# A nanobody interface with the transcriptional regulator BlaI

## The starting design and its footprint

The starting design was a 118-residue nanobody that lay against the transcriptional regulator BlaI from Microbacteriaceae, using its CDR loops and part of its framework. All structures and binding outcomes described here were predicted by computation, not measured.

Target sequence: MTPSRNRGELEAAIMDILWASETGLTAKDVQARFSENIPAITTLITVLDRMCAKGQVSKSASGGRSFVFSATSNKVDHVTGLMKNALLSADDHMAALLHFAGTLSEDDRAFLRKAIDNS

Starting nanobody: QVQLVESGGGLVQAGGSLRLSCVVSGSVSRILATGWYRQAPGKQRELVAAITDLGSTYYVDSVKGRFTISKDNAKKTVYLQMNSLKPEDTADYFCNLLLDGDDYTLVWGQGTQVTVSS

Here is the predicted structure of the unmutated complex.
């Protein structure tokens, strides 16, 4: 038996699966998208249930009997939230922004500048 | 160390009922979910029913409306009530637990046989 993923790794894998899907997925659908270290259905139901409680995932009853799970936000919005939280935790927001901007490619920096100017 | 002991299996006529019990003993961390799986001869083990610590339940379609999972936290026991049994329900039934931890640990019982005769 191969080692299972830690909590963060499993939740990230589930989010990637949900973001890649154009439609909501049942727990069985989510399981089918794993190719290695396939989590038990009990584990997936539990983790999805907890991710719903945290607001990362929504569930709904479909026309069938199984719940269907979807990400509550797209990947861009999720990543934006993480970036905002990281910025808010910094003692010096200006320094954090300048350092982040310094890590961007010239093309990305130019795009960001244009986006800010148009807002 | 946690141990799971299933009981309540046996031989029953089609249309009958059985109640399986899974008693959790030993030193156990927080239980996030419990489930019942079954394995018939020549088939892969399949989830039958599960209940999470948040109260969500899941049933495989073939047993929905006939089987009910429940738990008694005071007795550290998980039950599977099986009504309107059919010969295709014949299998070894296993309970499992999902334990709280960094890597979501599963613990399995040894199983109890259910045989439904026509």
């Amino acid at each position: 038996m191969t080692p299972s993923r830690n909590r963060g790794e499993l939740e990230a894998a589930i989010m990637d699966i949900l973001w890649a899907s154009e439609t909501g997925l049942t727990a069985k659908d989510v399981q089918a998208r794993f190719s290695e270290n396939i989590p038990a259905i009990t584990t997936l139901i539990t983790v999805l249930d907890r991710m719903c409680a945290k607001g990362q995932v929504s569930k709904s009853a479909s026309g069938g009997r199984s719940f269907v799970f979807s990400a509550t936000s797209n990947k861009v919005d999720h990543v934006t939230g993480l970036m905002k939280n990281a910025l808010l935790s910094a003692d010096d927001h200006m320094a954090a922004l300048l350092h982040f901007a310094g890590t961007l490619s010239e093309d990305d920096r130019a795009f960001l500048r244009k986006a800010i100017d148009n807002s | 160390q946690v141990q799971l002991v299933e009981s309540g299996g046996g031989l029953v006529q089609a249309g009958g009922s059985l109640r399986l019990s899974c008693v959790v003993s030993g030193s156990v961390s927080r239980i996030l979910a419990t489930g019942w799986y079954r394995q018939a001869p020549g088939k892969q083990r399949e989830l039958v029913a599960a209940i999470t610590d948040l109260g969500s339940t899941y049933y495989v379609d073939s047993v929905k409306g006939r089987f009910t999972i429940s738990k008694d936290n005071a007795k550290k026991t998980v039950y599977l009530q099986m009504n309107s049994l059919k010969p295709e329900d014949t299998a070894d039934y296993f309970c499992n637990l999902l334990l709280d931890g960094d890597d979501y640990t599963l613990v399995w019982g040894q199983g109890t046989q259910v045989t439904v005769s026509s």

Numbering runs sequentially along each chain and follows no antibody scheme. The interface centred on the target helix carrying I41 to R50. Binder L47 and Y37 met one end at target I41 and T42, binder L32, A33 and L98 gathered around target T46, and CDR2 covered target I45, D49 and R50. CDR3 also reached target R7 through binder D100, D102 and Y104.

Each mutant was made from, and compared with, the best design up to that point, called the parent sequence.

## Along the central helix

The L54G replacement removed a CDR2 side chain that rested on target D49 and R50. Against the target, this form was predicted to perform far worse than the parent sequence. No reliable pose emerged, so its contacts were unknown. Glycine may have cost both packing surface and loop rigidity.

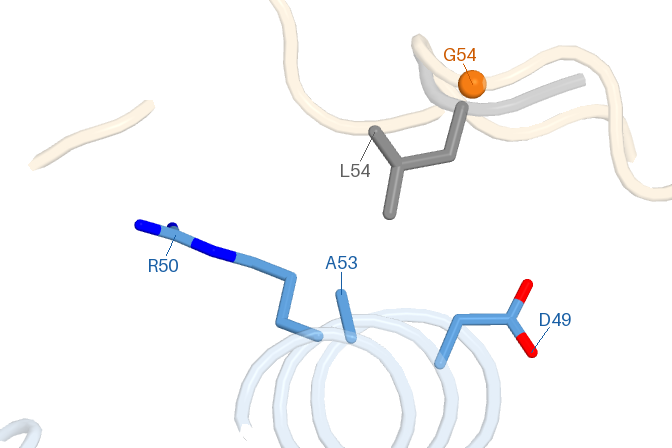
L54G near target D49, R50 and A53, with the old side chain in gray, the new residue in orange and target residues in blue. In every panel, a dashed line is a polar contact in that particular model; the text goes by what most predictions agree on, which may be fewer bonds.

L98I changed the branching of a CDR3 residue lying against target T43 and T46. Its predicted effect was to strengthen binding, and it was carried forward. Isoleucine kept those contacts and added target T42. Elsewhere, binder Y58 gained hydrogen bonds to target D49 and K59, and the binder G101 backbone bonded to target R7. Branching nearer the backbone probably fitted this threonine patch better.

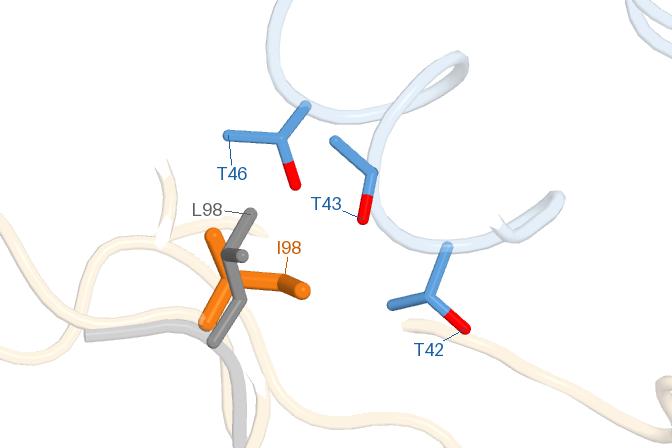
L98I beside target T42, T43 and T46.

L106E put an acid in CDR3 where leucine had only grazed target A40 and T43. The replacement enhanced predicted affinity and joined the parent sequence. Glutamate hydrogen bonded to target T43 and the backbone of target A40. Binder D103 gained a bond to target S4, while binder K64 lost its bond to the target R65 backbone. A carboxylate likely suited this spot because the start of a helix exposes backbone NH groups.

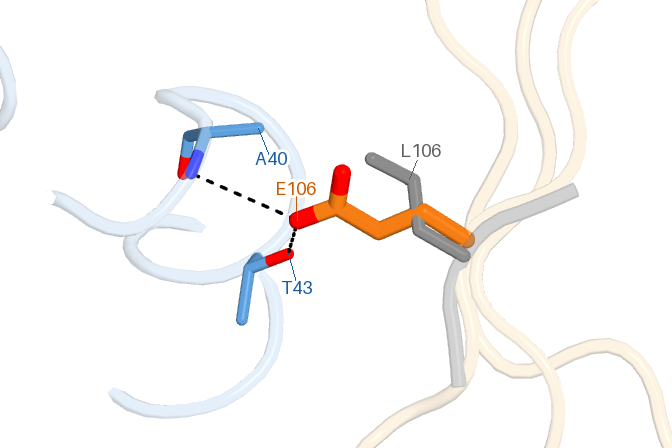
L106E beside target A40 and T43.

T52V exchanged a hydroxyl for a methyl group on a CDR2 residue that touched and hydrogen bonded to target D49. Computationally, this mutant bound less favorably than the parent sequence. Valine made only glancing contact with target I45 and D49, and binder D103 lost its bond to target S4. Because the two side chains are similar in shape, the missing hydroxyl was the likely cause.

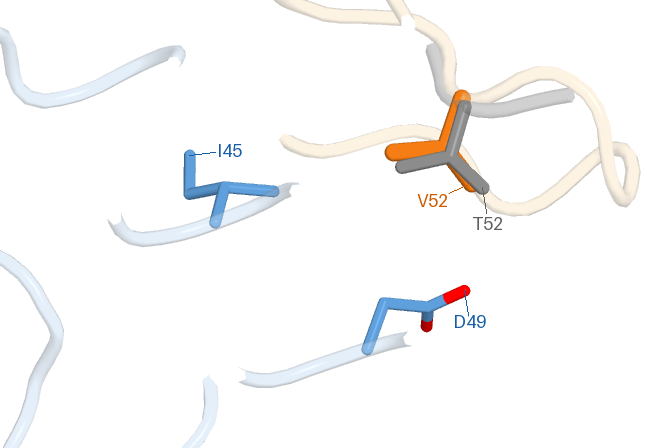
T52V near target I45 and D49.

E106Y replaced the glutamate bonded to target T43 and the A40 backbone. The tyrosine form was predicted to perform far worse than the parent sequence. It kept only the T43 bond, and binder Y37 and N96 lost hydrogen bonds to target T42. The ring apparently could not stand in for the carboxylate, and its bulk may have disturbed its neighbours.

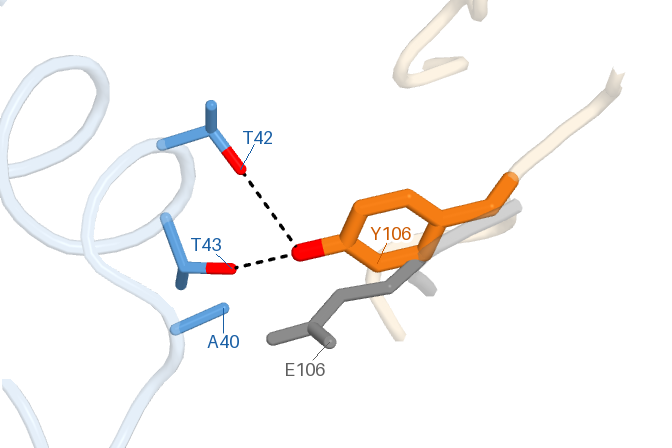
E106Y near target A40, T42 and T43.

## The helix and its flanking surfaces

L32H+Y104Q changed a CDR1 leucine resting on target T46 and a CDR3 tyrosine that bonded to target R7 and lay against R7, L10, T43, T46 and V47. The pair's modelled effect was to weaken binding greatly. The pose shifted: histidine bonded to target R50, glutamine scarcely reached target T43, and binder Y37 lost its hold on target T42. Losing the broad aromatic contact was a plausible cause, although neither replacement was tested alone.

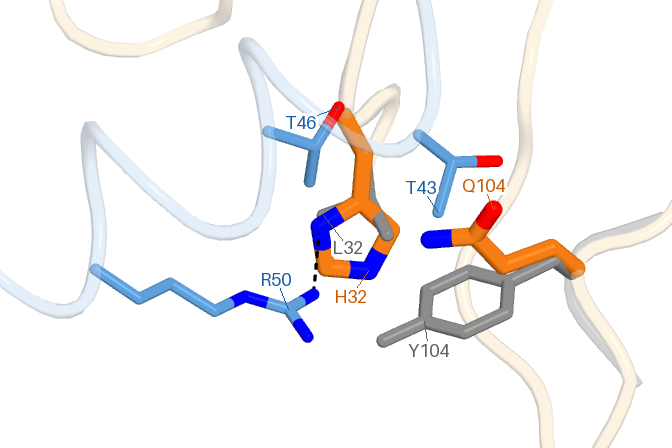
L32H+Y104Q near target T43, T46 and R50, with the old binder laid onto the new pose.

T34R+Y58I altered a CDR1 threonine that brushed target T42 and a CDR2 tyrosine that packed against target I45, F67 and F69 while bonding to D49 and K59. Together the replacements reduced predicted affinity. Arginine still only brushed target T42, and isoleucine retained just target I45. The lost contacts pointed to position 58, though the pair could not establish that.

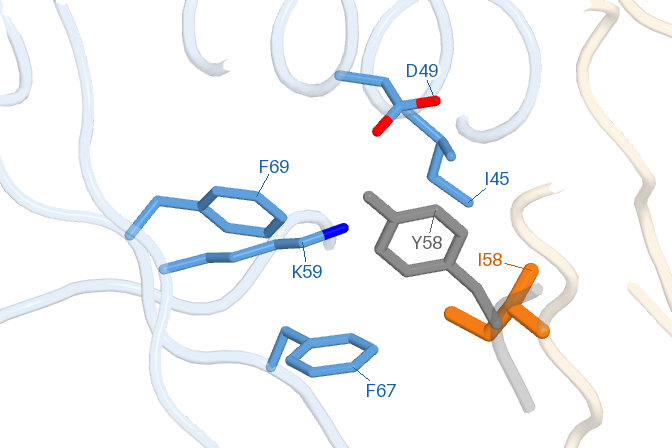
Y58I among target I45, D49, K59, F67 and F69.

T52S+G101D changed the threonine bonded to target D49 and the glycine whose backbone bonded to target R7. In the computation, this mutant bound far less favorably than the parent sequence. It had no dependable pose, so contacts could neither explain the result nor divide it between the replacements.

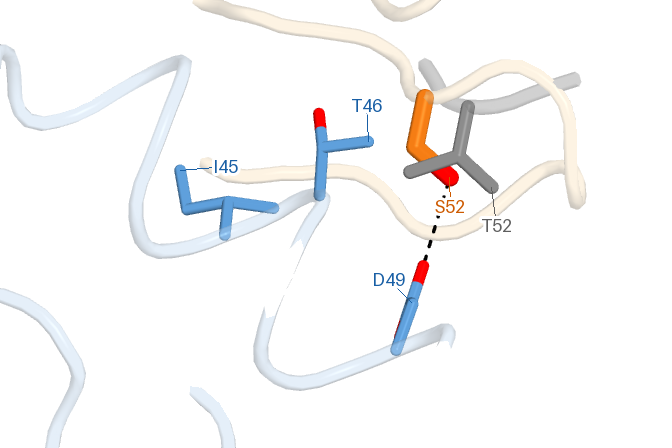
T52S near target I45, T46 and D49.

I98L restored leucine where isoleucine covered target T42, T43 and T46. This form was predicted to perform far worse than the parent sequence. Leucine no longer reached target T42, and hydrogen bonds disappeared from binder N96, D103 and E106 to target T42, S4 and the A40 backbone, respectively. Isoleucine therefore seemed to help seat the wider CDR3 loop.

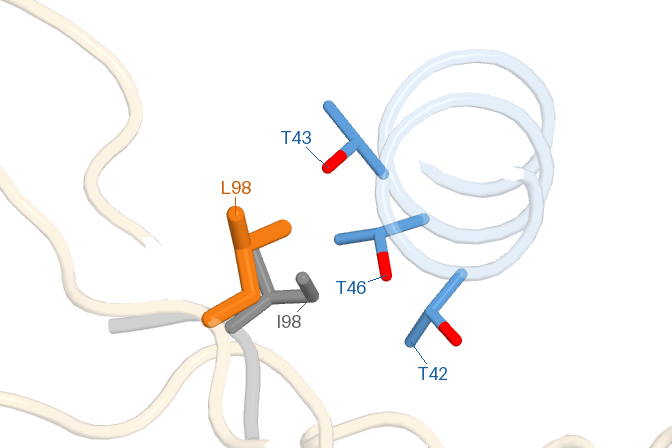
I98L beside target T42, T43 and T46.

## CDR1 and the CDR2 strand

A33P+Y59E changed two lightly engaged residues, an alanine skimming target T42 and T46 and a tyrosine skimming target S66. The predicted effect was to weaken binding. Proline settled against target T46, but binder L32 lost its packing there, and glutamate found no steady partner. Proline may have distorted CDR1, although the glutamate could also have been responsible.

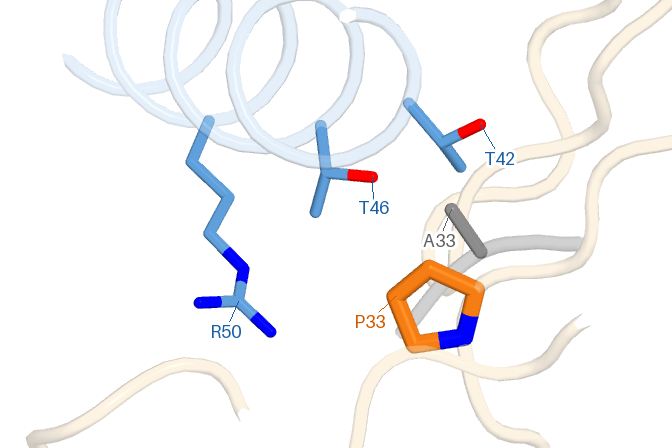
A33P near target T42, T46 and R50.

A33T+S56N changed the same alanine along with a CDR2 serine bonded to target D49 and K59. The replacements enhanced predicted affinity, and both were carried forward. Threonine packed against target T42 and bonded to T46, while asparagine both touched and bonded to target D49. Binder Y58 gained packing on target D49, and binder L54 lost it on target R50. Threonine's methyl and hydroxyl plausibly matched the partly polar helix face, but the gain belonged to the pair.

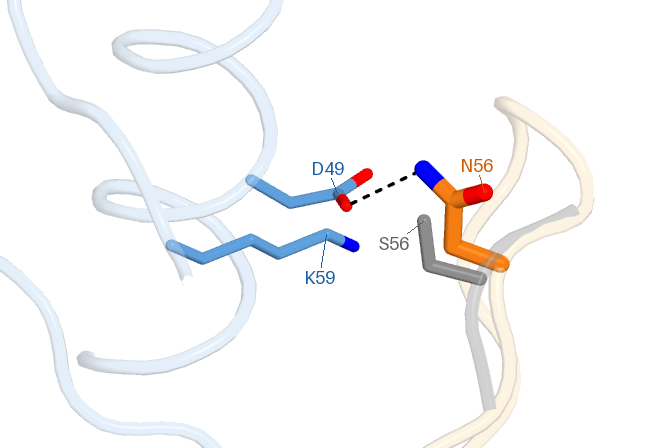
S56N beside target D49 and K59.

Y58I, now alone, replaced the tyrosine that lay against target I45, D49 and F67 and bonded to D49 and K59. Computationally, the mutant bound far less favorably than the parent sequence. Isoleucine touched only target I45, and binder D61 lost a bond to target S66. The site appeared to need tyrosine's combination of a broad ring and a far-reaching hydroxyl.

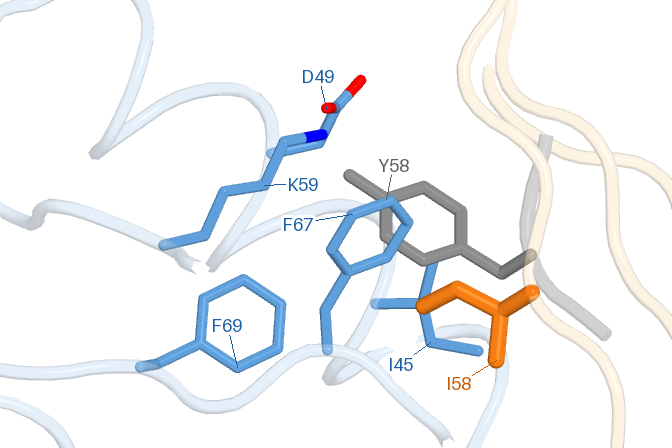
Y58I among target I45, D49, K59, F67 and F69.

## CDR2 at target D49 and CDR3 at target R7

N56S+G101D replaced the asparagine on target D49 and the glycine whose backbone bonded to target R7. This form was predicted to perform worse than the parent sequence. Serine bonded to target D49 and K59 again, and aspartate kept the backbone bond. Binder T33 and Y58 lost packing on target T42 and D49, respectively, suggesting a looser fit that either replacement might have caused.

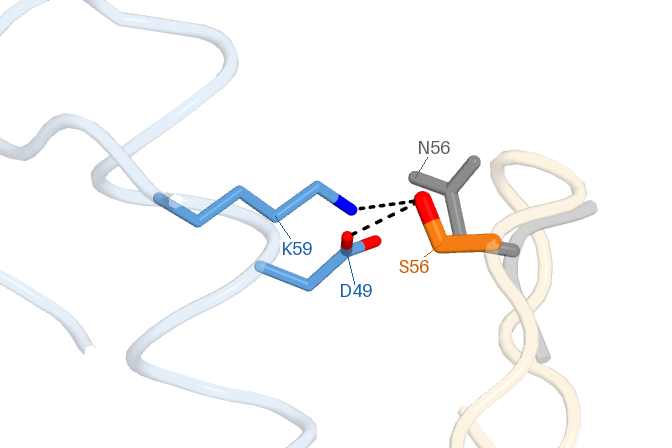
N56S beside target D49 and K59.

G101D alone changed that same CDR3 glycine next to target R7. Its modelled effect was to weaken binding. The backbone bond survived, but binder Y104 lost packing on target T46, and binder Y37 and E106 lost bonds to the backbones of target I41 and A40. Glycine may have permitted a loop shape that aspartate strained. This replacement could thus account for the preceding result, leaving the merit of asparagine over serine at position 56 unresolved.

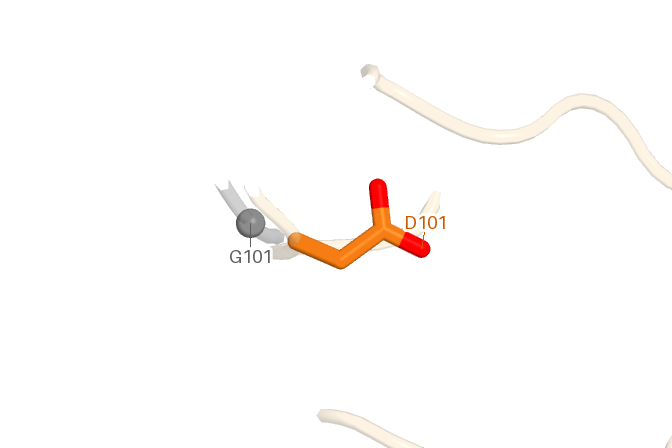
G101D, with no target residue close enough to be drawn.

Y58N+D102Q changed the tyrosine spanning target I45, D49, K59 and F67, and an aspartate paired backbone to backbone with target R7. The replacements reduced predicted affinity. Asparagine retained only target I45, glutamine hardly met target R7, and binder D61 lost its bonds to target S66. The result fitted a need for tyrosine at position 58, although glutamine may have contributed.

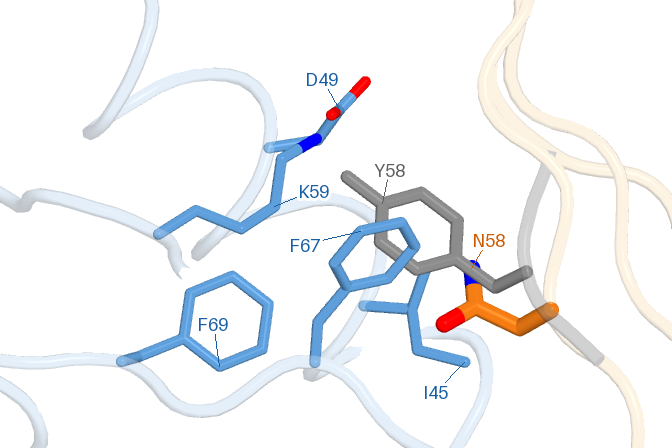
Y58N among target I45, D49, K59, F67 and F69.

D102G removed the side chain from the residue whose backbone paired with target R7. Computationally, this mutant bound comparably to the parent sequence, which was retained. Glycine still bonded to target R7 through its backbone, and binder D103 gained a bond to that residue's backbone as binder G101 lost its own R7 bond. The aspartate side chain seemed dispensable.

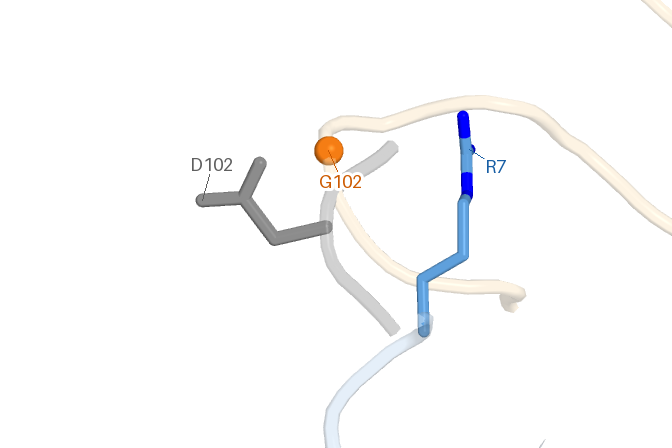
D102G beside target R7.

L54M lengthened the CDR2 residue resting on target D49. The methionine form was predicted to perform on a par with the parent sequence and was not kept. It reached target R50 and A53 as well as D49. Taken with the glycine mutant, this suggested that nonpolar bulk mattered here and that leucine already supplied enough.

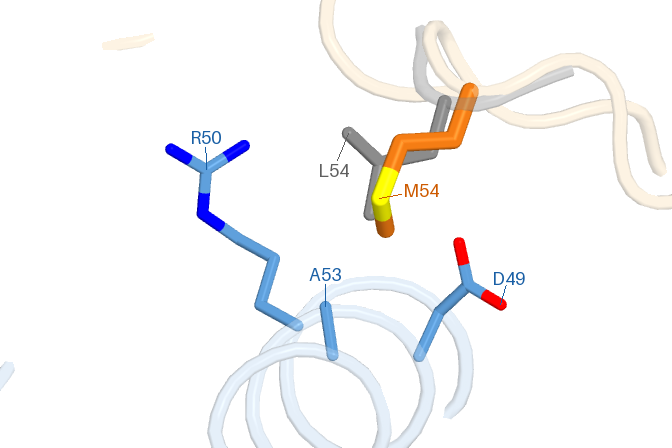
L54M near target D49, R50 and A53.

D102F placed an aromatic ring on the residue paired with the target R7 backbone. In the prediction it left binding about as it was, and aspartate stayed. Phenylalanine preserved the backbone bond and leaned on target N6 without evident benefit, again implying that this position worked mainly through its backbone.

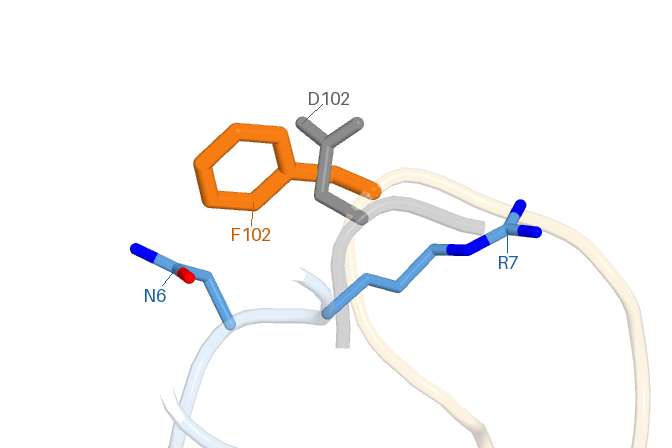
D102F beside target N6 and R7.

N56K introduced a positive charge where asparagine touched and bonded to target D49. The replacement reduced predicted affinity. Lysine still lay against target D49, but made no hydrogen bond to it and came close to target K59. The lost bond and repulsion between the lysines probably outweighed any attraction to the acid.

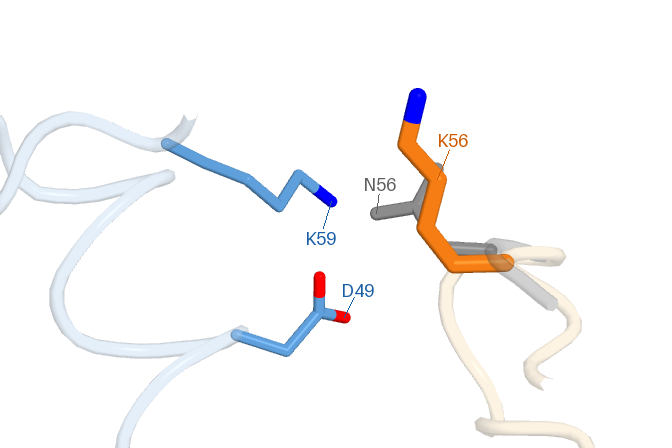
N56K beside target D49 and K59.

## The whole interface

The best design carried A33T+S56N+L98I+L106E. It was predicted to bind far better than the starting design, and its interface was modelled with confidence.

Final nanobody: QVQLVESGGGLVQAGGSLRLSCVVSGSVSRILTTGWYRQAPGKQRELVAAITDLGNTYYVDSVKGRFTISKDNAKKTVYLQMNSLKPEDTADYFCNLILDGDDYTEVWGQGTQVTVSS

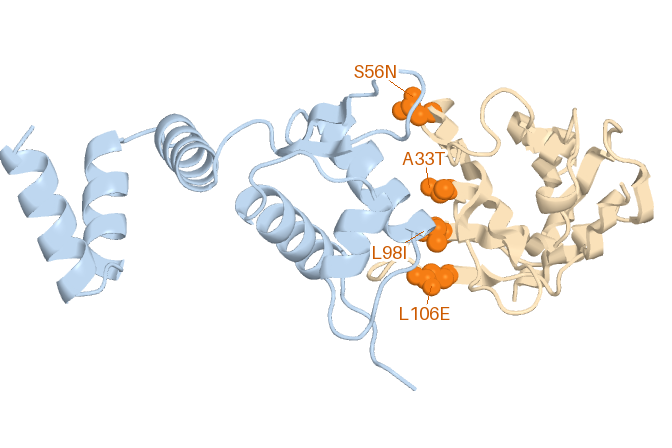
The final complex, with the target in pale blue, the binder in pale orange and side chains that differ from the start as orange spheres.

Along the target's threonine patch of T42, T43 and T46, the predictions favored isoleucine over leucine at binder position 98, with glutamate at 106 to meet the start of the helix. Binder T33 and N56 were favored as a pair. Around target D49, they favored tyrosine at binder position 58, a hydrogen-bonding threonine at 52, and leucine or methionine at 54. Near target R7, they favored glycine at binder position 101, while 102 tolerated glycine or phenylalanine with a backbone bond intact. Binder Y37 and Y104 made broad contacts, and binder D53 and D100 formed salt bridges with target R50 and R7, but none of these was tested alone.

The predictions went against losing the binder's tyrosine at 58, the hydroxyl at 52 or the side chain at 54, and against tyrosine at 106. They also disfavored lysine at 56 and aspartate at 101, even though each position lay near a target residue of opposite charge.